# Fitting a minibinder to Group-specific protein

The surface we want to cover on Group-specific protein is part helix and part strand. The helices offer a largely hydrophobic patch, the strands offer backbone for hydrogen bonding, and charged residues lie around the rim.

The target sequence: MRLEYRLNDEAKQYPALWNYADISVSEAVARMTCEYFIKEGDTYVVTATAMDPDRTAVLYVQKETFFDDPSEPTYSHIGFEIRELQGADSILIESKDVWNHEEILSSLHSDILYIQRNGMPMEFTLDSREIDEDRKCYVYYGKFTGEHR

Our starting minibinder, 78 residues long: LEEIKKYMDPEQQELFTLLLQVLESRARGRPDFFDPLRFIVGGYDLRIFIFADENGNSVVRVLETYTEEELERMRERR

Every structure and outcome here is a model's prediction, untested by experiment. Each design is made from the best one so far, the baseline, and compared with it. Mutated positions belong to the binder, and the residues they touch belong to the target.

## 1. Positions 14 and 15

We begin on the binder's second helix, with E to D at position 14 and L to M at position 15. E14 rests on V25, and L15 nestles among M1, V25, V29, M32 and M51.

This design is expected to be a much weaker binder. No reliable pose emerges. Perhaps the patch prefers branched leucine to flexible methionine, though aspartate also suits helices poorly.

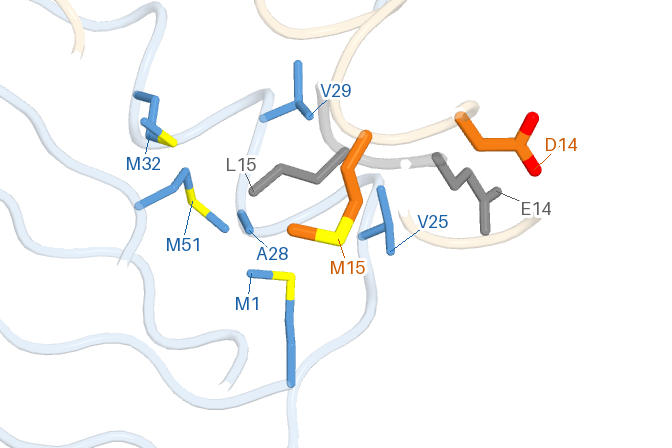
L to M at position 15 and E to D at position 14 near target V25, V29 and M32, with old side chains gray, new ones orange and target residues blue. The close-ups each come from a single predicted structure, whose polar contacts are dashed; some don't hold up in repeat predictions, and the text doesn't count them.

## 2. Positions 12, 25 and 64

Next come Q to L at position 12, S to E at position 25 and E to F at position 64. Q12 touches R55, S25 hydrogen-bonds to the backbone of H109, and E64 has no lasting partner.

Together they are predicted to diminish binding sharply. The binder's placement becomes uncertain, so we cannot single out a cause.

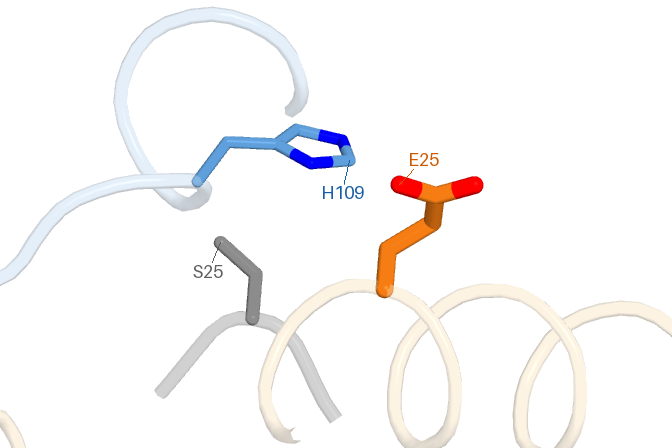
S to E at position 25, beside target H109.

## 3. Positions 14, 37 and 75

Here we make E to D at position 14, L to M at position 37 and R to K at position 75. E14 contacts V25, L37 grazes T49, and R75 makes no steady contact.

The combination is predicted to be strongly deleterious, with no trustworthy pose. Aspartate at 14 recurs, which casts suspicion on it without isolating it.

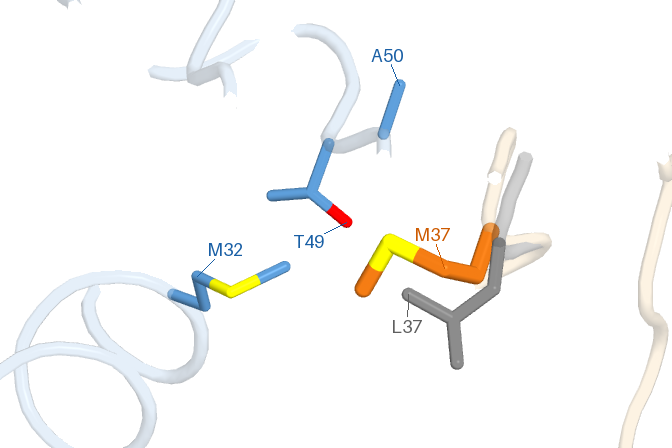
L to M at position 37, near target M32, T49 and A50.

## 4. Positions 64 and 70

Now take E to F at position 64, on the fourth strand, and E to A at position 70, on the third helix. Neither glutamate holds onto the target.

The pair is predicted to boost binding, and becomes the baseline. The binder shifts: F64 lies against M32 and T49 and pairs backbones with T49, while binder I40 loses its backbone bond to target M51. A70 makes no steady contact. Covering M32 with an aromatic ring plausibly helps, although the mutations arrive together.

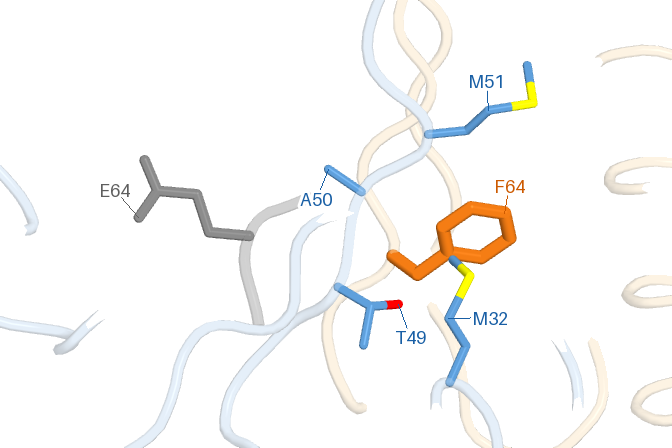
E to F at position 64, with target M32, T49 and M51.

## 5. Positions 15, 63 and 77

The mutations are L to M at position 15, L to F at position 63 and R to K at position 77. L15 sits among M1, V25, M32 and M51. L63 brushes T49 and A50, and R77 brushes Y36, D127 and S128.

A far weaker binder is expected, and no dependable pose appears. Methionine at 15 again accompanies a large loss, hinting that leucine's shape matters.

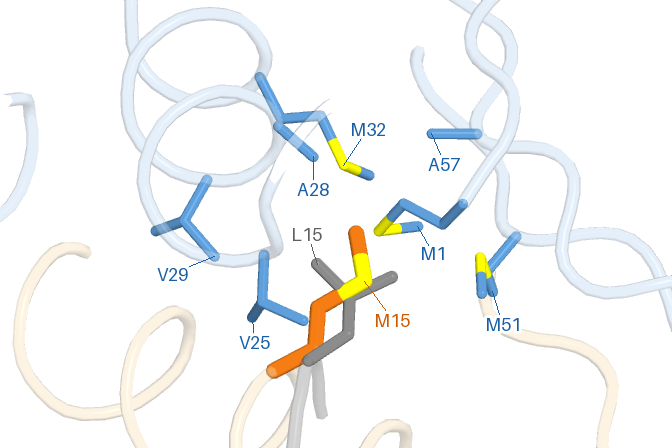
L to M at position 15, among target M1, V25, M32 and M51.

## 6. Positions 11, 74 and 78

We try E to I at position 11, M to S at position 74 and R to E at position 78. E11 touches M1 and V25 and forms a salt bridge with R55. M74 meets E35, and R78 meets F67.

These changes are predicted to diminish binding, and the pose is left in doubt. Isoleucine cannot form that salt bridge, which may be part of the cost.

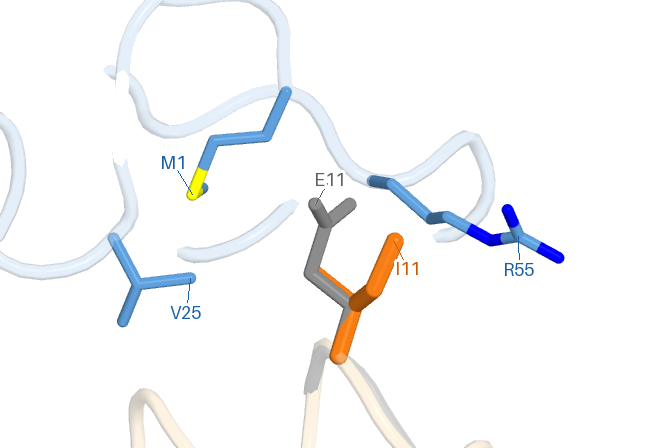
E to I at position 11, near target M1, V25 and R55.

## 7. Positions 18, 59 and 61

Consider L to F at position 18, V to I at position 59 and R to F at position 61. L18 leans on V29, V59 leans on P53, and R61 forms a salt bridge with D52.

The predicted effect is severely deleterious. Without a credible pose, we can only suggest that D52 misses its charged partner or that the ring at 18 crowds the helices.

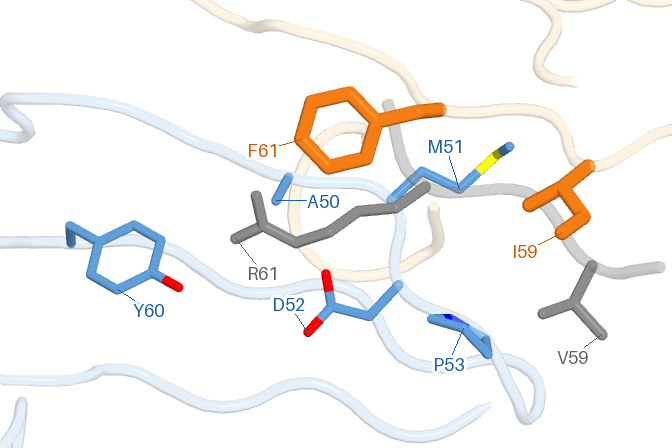
R to F at position 61 and V to I at position 59, near target D52 and P53.

## 8. Positions 25 and 64

This design has S to E at position 25 and F to P at position 64. S25 bonds to the H109 backbone, while F64 covers M32 and pairs with T49.

It is expected to be a weaker binder. The pose moves, E25 touches H109 without the hydrogen bond, and P64 loses hold of the target. Proline lacks both the aromatic ring and a backbone NH, making it the likelier cause.

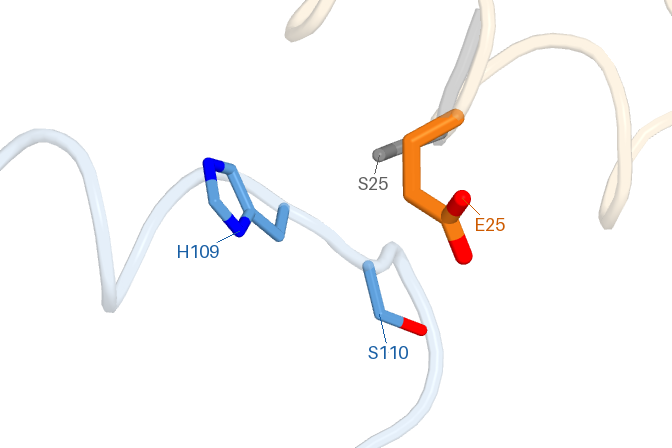
S to E at position 25, by target H109 and S110.

## 9. Positions 25, 46 and 52

We combine S to E at position 25 with L to I at position 46 and A to E at position 52, both on the third strand. Only S25 steadily contacts the target, at H109.

The trio is predicted to be beneficial and is carried forward. E25 stays against H109, so serine's hydrogen bond seems dispensable. I46 and E52 remain off the interface, while binder F16 and R78 pick up target M51 and Y36, respectively. The benefit may be indirect.

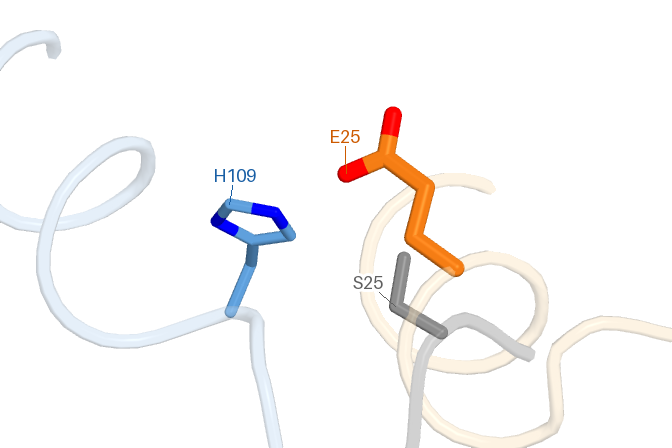
S to E at position 25, next to target H109.

## 10. Positions 19 and 23

On the second helix, we make L to E at position 19 and L to A at position 23. L19 covers V29 and M32, and L23 just reaches T33.

Binding is predicted to diminish. E19 keeps M32 but loses V29, and A23 falls out of contact. A carboxylate is probably costly on this hydrophobic patch.

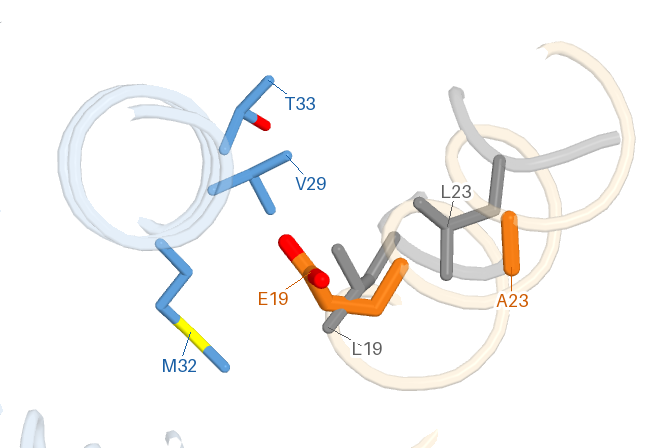
L to E at position 19 and L to A at position 23, facing target V29, M32 and T33.

## 11. Positions 26 and 59

Next are R to D at position 26 and V to W at position 59. R26 hydrogen-bonds to T33 and lies against H109 and the like-charged R129. V59 touches P53.

We expect a weaker binder. W59 still meets P53, but D26 only skims its neighbours and loses the bonds to T33. Arginine's reach and hydrogen bonding may outweigh any repulsion from R129.

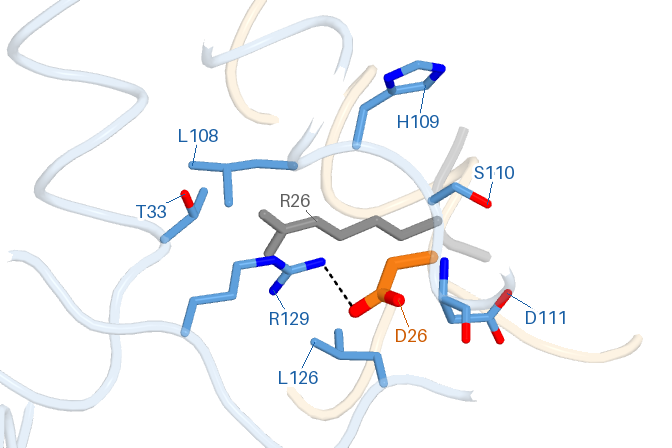
R to D at position 26, near target T33, H109, D111 and R129.

## 12. Positions 34 and 51

Two strand residues change: F to I at position 34 and F to L at position 51. F34 has no steady partner, and F51 rests on P53.

This pair is predicted to boost binding greatly, giving us a new baseline. Neither new residue keeps a target contact, so the interface does not explain the gain. Better packing within the binder is one possibility.

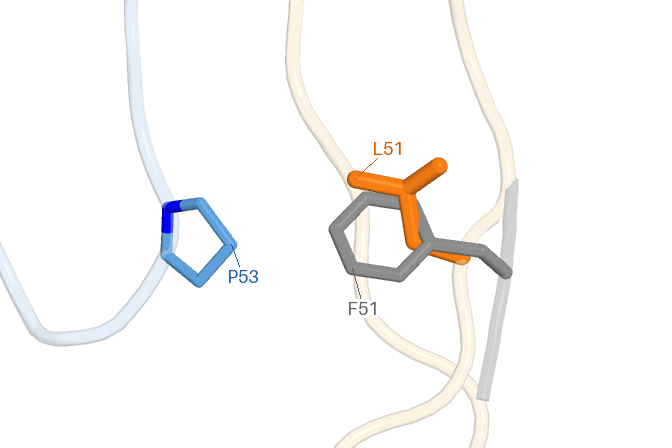
F to L at position 51, near target P53.

## 13. Positions 25, 61 and 64

Here we have E to S at position 25, R to V at position 61 and F to R at position 64. E25 touches H109, R61 bonds to D52 and Y60, and F64 lies on M32 and T49.

A much weaker binder is expected. S25 regains its hydrogen bond and R64 keeps the backbone pairing with T49, but R64 trades packing on M32 for a hydrogen bond, and V61 touches only P53. The added polar contacts apparently cannot replace the ring and the salt bridge.

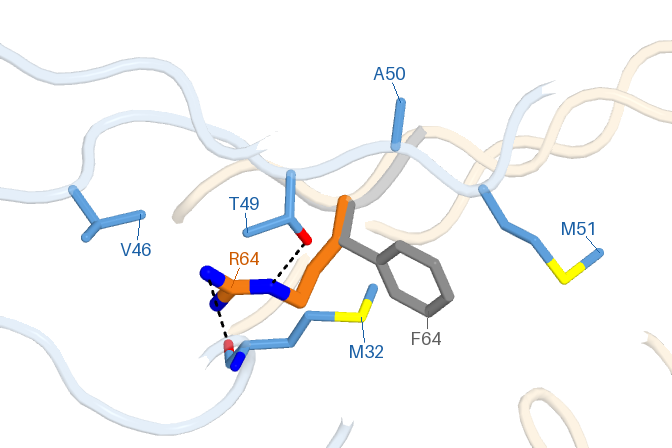
F to R at position 64, with target M32, T49 and M51.

## 14. Positions 11, 14 and 19

Now come E to F at position 11, E to P at position 14 and L to M at position 19. E11 bonds to M1 and R55, E14 touches V25, and L19 covers V29 and M32.

The set is predicted to be deleterious. M19 extends to T33 and P14 retains V25, but F11 merely lies against R55. The lost polar bonds, or proline straining the helix, could account for it.

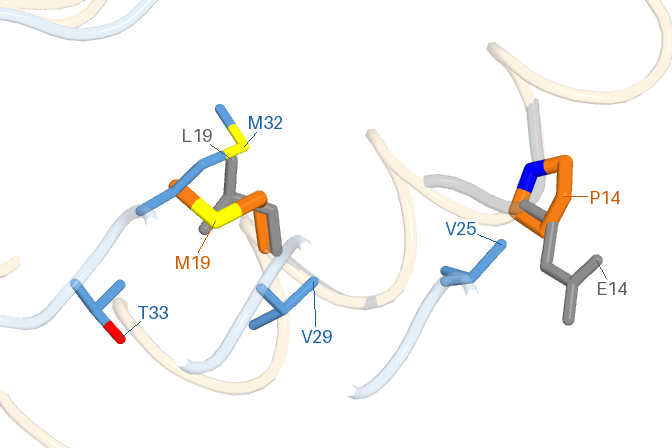
L to M at position 19 and E to P at position 14, along target V25, V29, M32 and T33.

## 15. Positions 25, 61 and 74

We make E to A at position 25, R to M at position 61 and M to A at position 74. The original residues contact H109, D52 with Y60, and E35, respectively.

These mutations are predicted to diminish binding. A25 hardly reaches H109, A74 keeps E35 and adds a backbone bond to Y36, and M61 moves to P53. Every replacement of R61 accompanies a loss, suggesting its salt bridge matters, though none is tested alone.

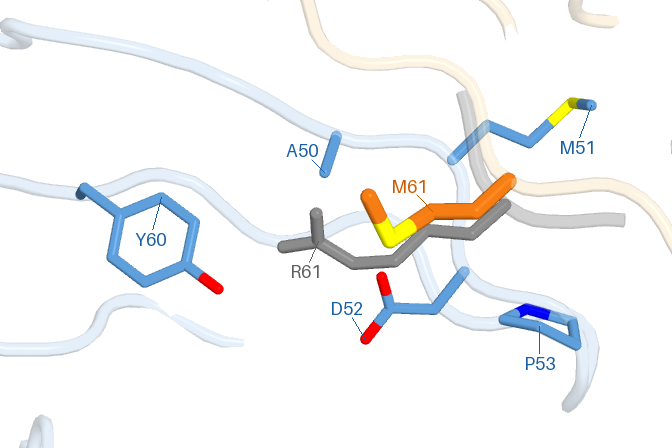
R to M at position 61, near target D52, P53 and Y60.

## 16. Positions 19 and 78

This design carries L to I at position 19 and R to L at position 78. L19 covers V29 and M32. R78 lies on Y36 and F67 and bonds to D127 and S128.

The predicted effect is neutral, and the baseline stands. I19 keeps its partners and adds T33. L78 largely lets go, but binder R77 gains a hydrogen bond to target S128, perhaps compensating.

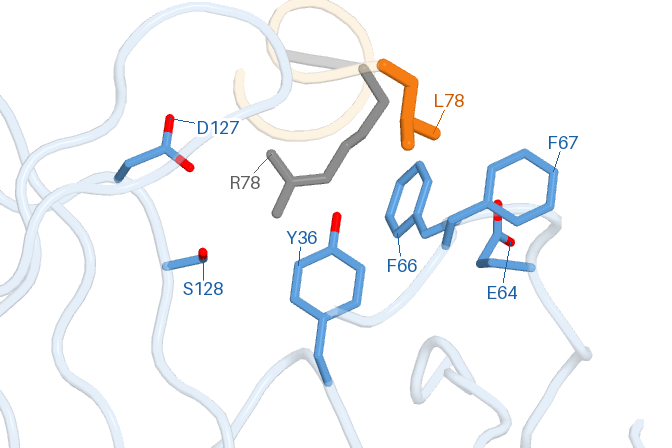
R to L at position 78, near target Y36, F67, D127 and S128.

## What this target wants

The best overall is design 12, expected to be a far stronger binder than the start, with a confidently modelled interface. It accumulates the mutations from designs 4, 9 and 12.

Its sequence: LEEIKKYMDPEQQELFTLLLQVLEERARGRPDFIDPLRFIVGGYDIRIFILEDENGNSVVRVLFTYTEEALERMRERR

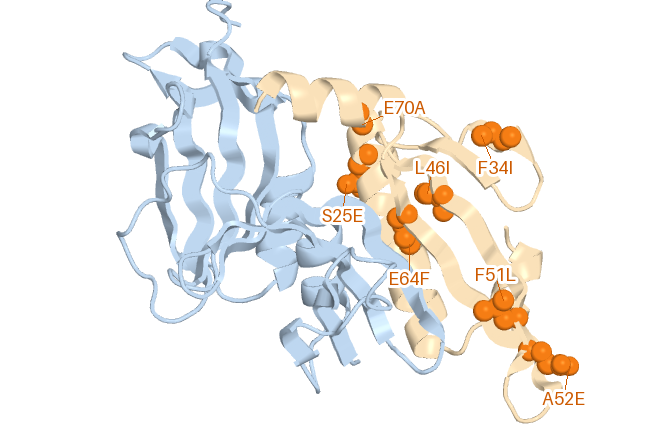
The final complex, with the target pale blue, the binder pale orange and side chains that differ from the start as orange spheres.

Since mutations always come in groups, our lessons are inferences. The predictions favor a hydrophobic helix face against target V25, V29, M32 and M51, with leucine at binder positions 15 and 18 and leucine or isoleucine at 19. They also favor a fourth strand that pairs backbones with target M51 and T49 through binder V62 and F64, whose ring covers target M32.

Around that centre, they favor glutamate at binder position 11 for target R55, arginine at 61 for target D52, and arginine at 26 for target T33. Away from steady target contact, isoleucine at 34 and leucine at 51 are favored as a pair. They argue against charge at 19 or 64, proline at 14 or 64, aspartate at 14 or 26, and methionine at 15.